The target is a PTS EIIA type-2 domain-containing protein from Paenibacillus larvae: MDLREFIDTDLINLELGTKTKEDTIDALASLMVEKGYVHEKEDYVHEVLEREKRGLTGIGQSIAIPHGKSASVTRTCIAIGRTANDLEWEAPDQRPVRIVLLFAVEEKHQNTTHLRLLAAIASALADEELCRGLLTATTKEKVISLFQDKQFEK

The starting design is a 66-residue minibinder: SEEEEAVAADQTVPKFIEMFREARRNGLDVTKEEIRRTVPDDGTISPELREELVEELYRDFRKRMQ

Here is the predicted structure of the unmutated complex.
């Protein structure tokens, strides 16, 4: 699976001014709505926040991967945000979050695609240099290029 | 189910990431059995989906070790 198929420069914001988990998720979901990936923001955001109650989406190194399936998702996508503010977010290293990868997953046809997306993301974020690149990248194009090393075929 | 897949994601990804980071720091390989231990085996996902996740994680790890 090529993660770049789901990452669009229009869904990247490297200078978010949000200060909370909820506001950050809302801001990224607004990008998804603006670009036609989600058609009912409030329904989608509700699903993401309900899922946040059930488990950790912080993965350490200042990164979180909140996600949700919803009938409001028109096209599966990933939005990427970096904040100037330290976000309070439940994470195993108890560090605040600065990078948020918000997943929107279509409700139909989901089992195999969802698992493959999770595997691809987990593999990418296990690369500590990629994680540092997300914190330091100065352009949206650089952010996308960090995922080029993730080929799902030889 | 959708809820089971979400729980698997929330539980597996952090454990997998830490295991892979540790292996990379120490120059160690990672086996499928070690990956399998990071994936819930409490009935929250089917055995078939669990094994698909293990295979995907292992394949991606092997690519990144190159």
């Amino acid at each position: 699976m090529d993660l770049r198929e789901f990452i669009d420069t229009d869904l990247i914001n490297l200078e978010l001014g949000t200060k909370t988990k909820e506001d950050t998720i809302d801001a990224l979901a607004s990008l998804m709505v603006e670009k036609g990936y989600v058609h009912e923001k409030e329904d989608y955001v509700h699903e993401v926040l309900e899922r946040e109650k059930r488990g950790l989406t912080g993965i350490g190194q200042s990164i979180a991967i909140p996600h949700g399936k919803s009938a409001s998702v028109t096209r599966t996508c990933i939005a990427i945000g970096r904040t100037a503010n330290d976000l309070e977010w439940e994470a195993p290293d108890q560090r605040p979050v600065r990078i948020v990868l918000l997943f929107a997953v279509e409700e139909k046809h989901q089992n195999t695609t969802h698992l493959r997306l999770l595997a691809a993301i987990a593999s990418a974020l296990a690369d500590e240099e990629l994680c540092r690149g997300l914190l330091t990248a100065t352009t949206k194009e650089k952010v996308i290029s960090l995922f080029q090393d993730k080929q799902f075929e030889k | 189910s959708e809820e089971e897949e979400a729980v698997a994601a929330d539980q597996t990804v952090p454990k997998f990431i830490e295991m892979f980071r540790e292996a990379r720091r120490n120059g160690l390989d990672v086996t499928k059995e070690e990956i399998r231990r990071t994936v819930p085996d409490d009935g929250t996902i089917s055995p078939e989906l669990r094994e698909e996740l293990v295979e995907e994680l292992y394949r991606d790890f092997r690519k990144r070790m190159q």

The binder meets the target with its first and third helices. The site combines a largely nonpolar surface (target Ile59, Ile65, Leu115, Ala119, Ala122, Leu125 and Ala126) with polar borders that include His67, Arg51, Arg54, Arg116, Asp127 and Glu128. All structures and effects here are computed, not measured, and real binding may differ. Each mutant is compared with the template, the best design so far.

## Mutant 1

With Glu2Ser, Ala9Gln and Arg64Ser, the binder likely ranks alongside the template, which stays. Ser2 avoids a like-charge approach to target Glu107, Gln9 finds no steady partner, and Ser64 gives up a salt bridge to target Asp127 and a hydrogen bond to the Ser123 backbone. These effects may be small, or may cancel.

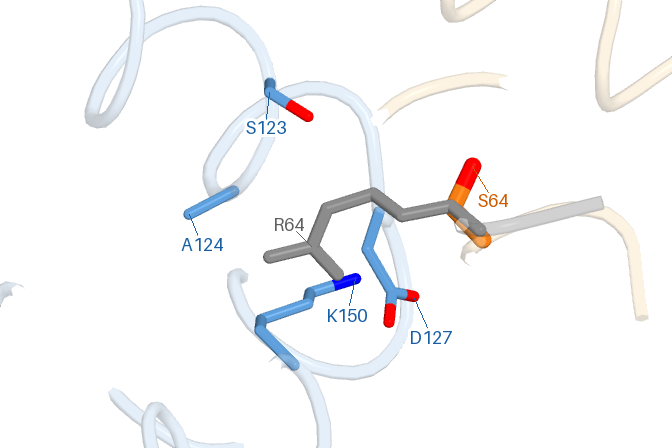
Arg64Ser near target Ser123, Ala124 and Asp127, with the old side chain gray, the new one orange and the target blue. Only one of the repeated predictions is pictured each time, with dashes for its possible hydrogen bonds; some don't hold up in repeat predictions, and the text doesn't count them.

## Mutant 2

Against the template, Asp10Met with Asp60Ser raises predicted affinity, and both are adopted. Met10 trades a hydrogen bond to target His67 for packing against His67 and Leu118, while Ser60 only grazes target Ser123. Either replacement could help by removing a charge that is costly to bury.

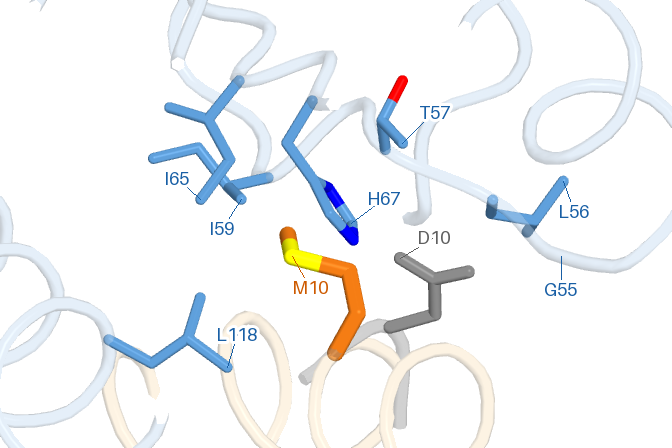
Asp10Met among target Ile65, His67 and Leu118.

## Mutant 3

Lys63Ile leaves an equally good binder in the prediction and is set aside. Lys63 rests against target Phe152, whereas Ile63 has no lasting contact, so this peripheral packing seems dispensable.

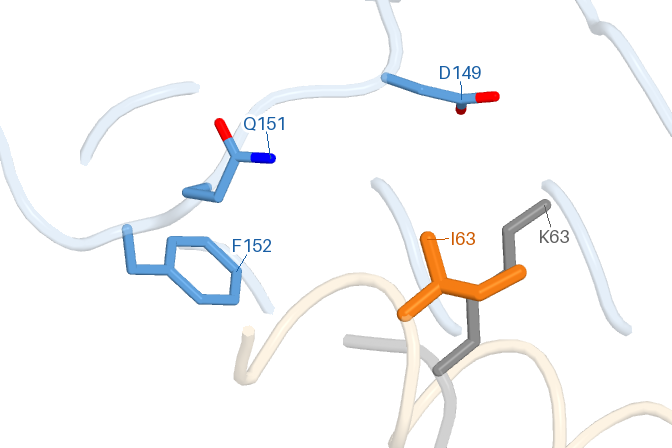
Lys63Ile near target Gln151 and Phe152.

## Mutant 4

With Met10Ser, the binder may well bind just as before, by prediction, and Met10 stays. Serine loses target Leu118 but both touches and hydrogen-bonds to His67. A small neutral side chain apparently serves too, which argues against methionine's bulk as the source of the earlier gain.

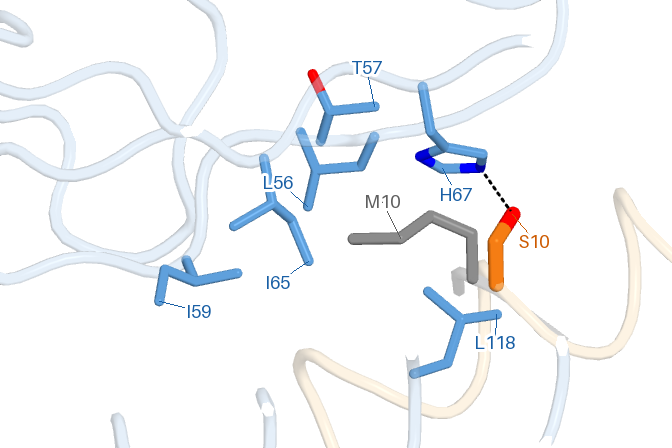
Met10Ser beside target His67 and Leu118.

## Mutant 5

Were the binder to take on Gln66Ser, the expected result would be no change in binding. Neither side chain holds a contact with the target from the chain's end, and the template stands.

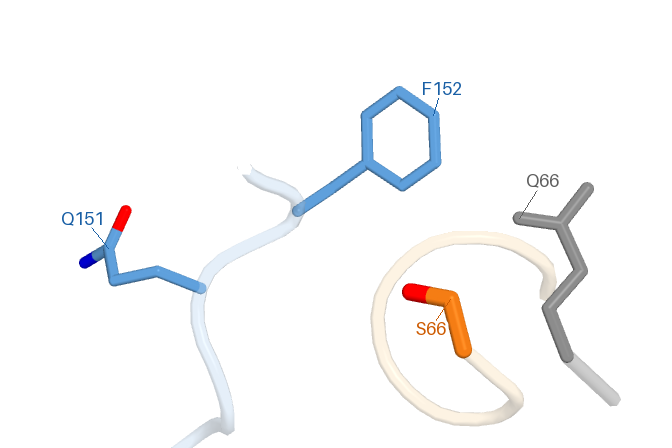
Gln66Ser near target Gln151 and Phe152.

## Mutant 6

With Pro14Ile, the binder likely ranks above the template and replaces it. Pro14 touches only target Ile59, while Ile14 also reaches Thr57 and Ile65. The branched side chain probably fills this nonpolar patch better, and restoring a backbone NH may steady the first helix.

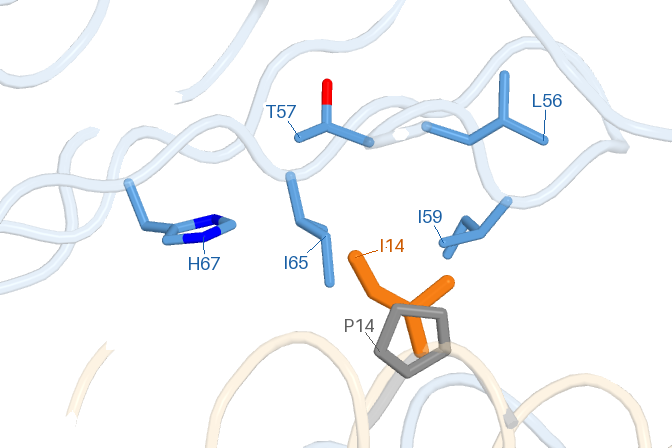
Pro14Ile near target Thr57, Ile59 and Ile65, with the old binder laid onto the new pose.

## Mutant 7

Val7Ile keeps predicted affinity at the template's level and is not retained. Valine lies against target Arg51 and Arg54, isoleucine against Arg54 alone. Although binder Glu4 gains a salt bridge to Arg54, the extra carbon brings no evident benefit.

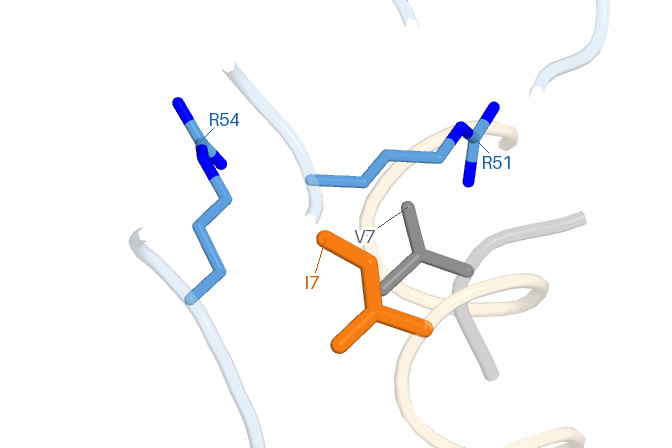
Val7Ile beside target Arg51 and Arg54.

## Mutant 8

Glu3Pro, Arg21Lys and Arg24Gln together leave a weaker binder in the prediction and are dropped. Pro3 removes a like-charge approach to target Glu47. However, Lys21 hydrogen-bonds to target Gln61 instead of the Ile59 and Leu125 backbones, which arginine's broad guanidinium group spans, and Gln24 loses the salt bridge to target Asp127. Losing the arginines is a plausible cause, though proline may also contribute.

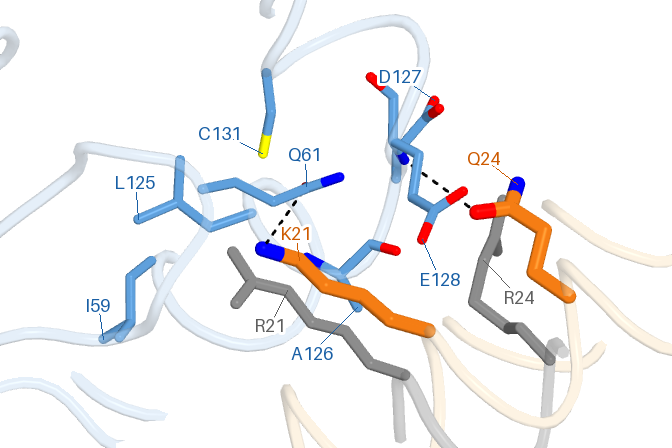
Arg21Lys and Arg24Gln near target Ile59, Gln61, Leu125 and Asp127.

## Mutant 9

With Phe61Tyr, the modelled binder may well hold the target as it did before, so Phe61 remains. Both residues hydrogen-bond to target Ser123 through their backbone, and the added hydroxyl finds no target partner.

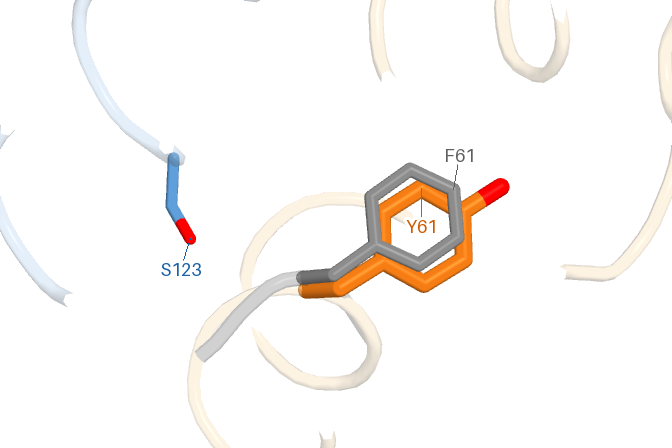
Phe61Tyr beside target Ser123.

## Mutant 10

Were the binder to take on Leu49Val and Arg64Ser, no change in binding would be expected, and neither is kept here. Val49 still reaches target Leu115. Ser64 forfeits packing against target Ala124 and a salt bridge, now with Asp149, again suggesting that Arg64 matters little.

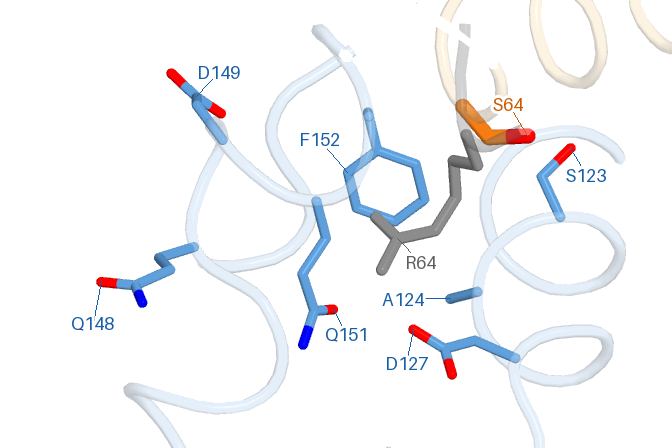
Arg64Ser near target Ser123, Ala124 and Asp149.

## Mutant 11

With Met10Trp, Arg25Tyr and Arg64Val, the binder likely ranks level with the template, which is retained. Trp10 extends the packing to target Ile65, Phe103 and Ile121, while Tyr25 and Val64 lose salt bridges to target Glu128 and Asp149. The larger ring either adds little or is offset by those losses.

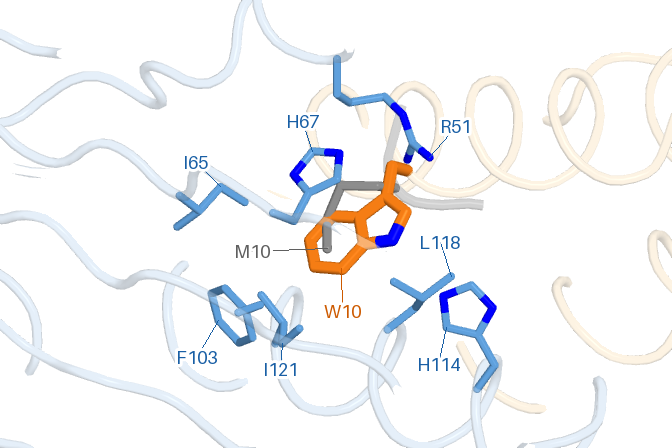
Met10Trp among target Ile65, His67, Phe103, Leu118 and Ile121.

## Mutant 12

Relative to the template, Glu3Lys, Val7His and Arg64Ser raise predicted affinity, and all are carried forward. Lys3 turns a like-charge approach to target Glu47 into salt bridges with Glu47 and Glu107. His7 lies against target Arg51 and Arg54 as valine does, and Ser64 keeps only glancing contacts. The charge reversal is the likeliest explanation, but is not tested alone.

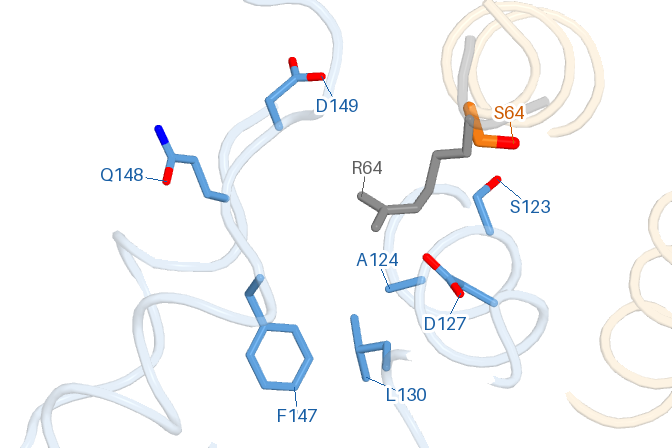
Arg64Ser near target Ser123, Ala124 and Asp149.

## Mutant 13

Arg25Phe, Glu52Tyr and Leu57Phe leave a far weaker binder in the prediction and are discarded. Phe25 loses the salt bridge to target Glu128, Tyr52 shifts from target Leu115 to a hydrogen bond with Arg116, and Phe57 stays against target Ala119. Salt bridges from binder Lys3 to target Glu107 and binder Glu4 to target Arg54 also vanish. Since mutant 11 tolerates a ring at position 25, the rings on the third helix may be disturbing the fit.

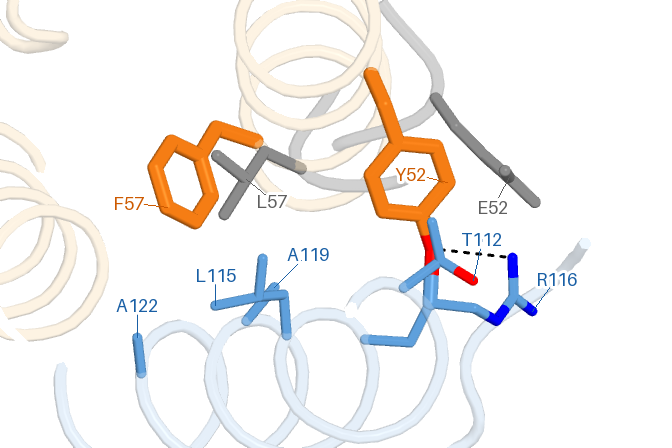
Glu52Tyr and Leu57Phe near target Leu115, Arg116 and Ala119.

## Mutant 14

With Glu52Arg, the modelled binder may well bind more avidly, and it becomes the template. Both side chains lie against target Leu115, so their contacts do not explain the gain. A positive charge might better suit the neighbouring acidic residues of the binder's own helix.

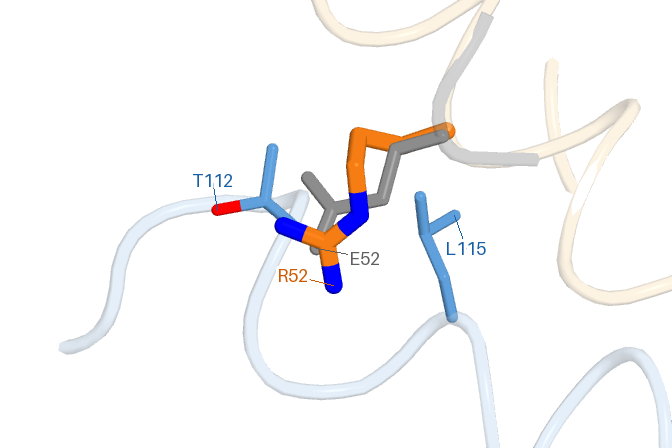
Glu52Arg beside target Thr112 and Leu115.

## Mutant 15

Were the binder to take on Ala9Leu and Phe16Ala, the predicted result would be improved binding, and both are adopted. Ala9 only brushes target Leu118, whereas Leu9 nestles against Leu115 and Leu118. Position 16 has no steady target contact before or after. The new nonpolar packing probably helps, though an indirect effect of Ala16 remains possible.

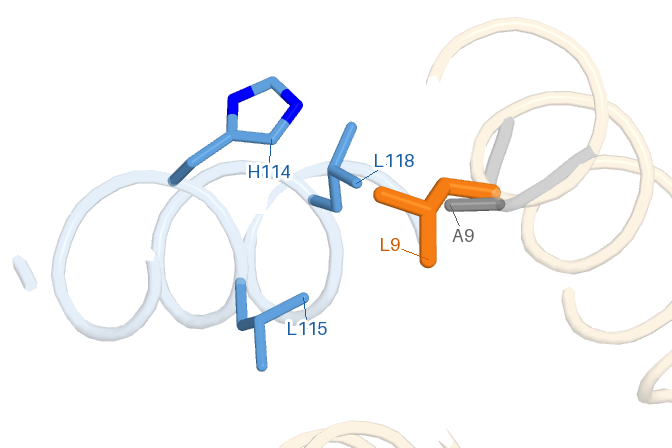
Ala9Leu beside target His114, Leu115 and Leu118.

## Mutant 16

With Glu2Gln and Lys3His, the binder likely ranks alongside the template, and neither is kept. Gln2 trades a salt bridge to target Lys69 for contact with Glu107. His3 swaps the salt bridge to target Glu47 for hydrogen bonds with Glu47 and Glu107, so a hydrogen-bond donor may suffice here.

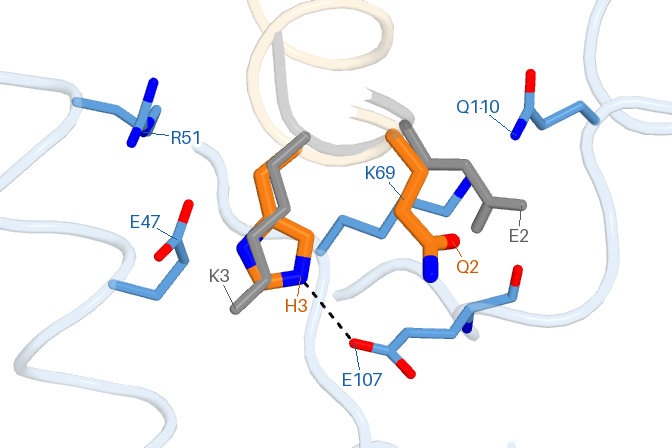
Lys3His and Glu2Gln near target Glu47, Lys69 and Glu107.

## What the target favors

The best design is mutant 15: SEKEEAHALMQTVIKAIEMFREARRNGLDVTKEEIRRTVPDDGTISPELRERLVEELYRSFRKSMQ

It carries Glu3Lys, Val7His, Ala9Leu, Asp10Met, Pro14Ile, Phe16Ala, Glu52Arg, Asp60Ser and Arg64Ser. It is predicted to bind far better than the start, with a confidently modelled interface.

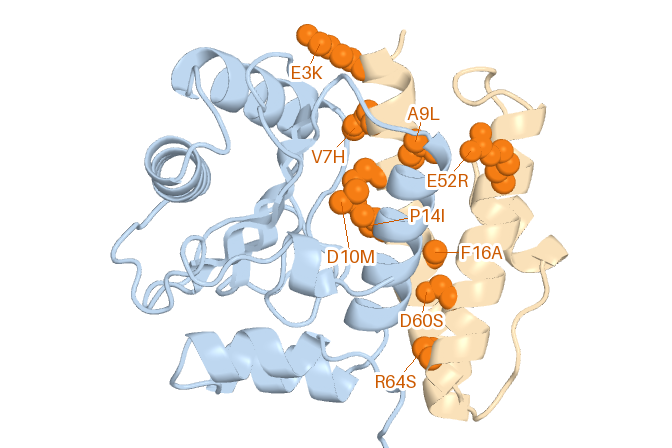
The final complex, with the target pale blue, the binder pale orange and side chains that differ from the start as orange spheres.

The predictions favor a nonpolar face on the first helix: Ile14 against target Ile59 and Ile65, and probably Leu9 against target Leu115 and Leu118. Binder Val13, Ile17 and Phe20 extend this face, though they are never varied. Binder position 10 accepts uncharged side chains of very different sizes. On the third helix, binder Leu49, Leu53 and Leu57 cover target Leu115 and Ala119, Ser60 hydrogen-bonds to target Ser123, and arginine is preferred to glutamate at position 52.

At the borders, the predictions favor lysine or histidine at binder position 3, facing target Glu47, and keeping binder Arg21 and Arg24 for the target's backbone and Asp127. Binder positions 63, 64 and 66 appear permissive. Proline at 14 is best avoided. On the less certain evidence of combined replacements, so are acids at 3, 10 and 60, shortening Arg21 and Arg24, and paired aromatic rings at 52 and 57.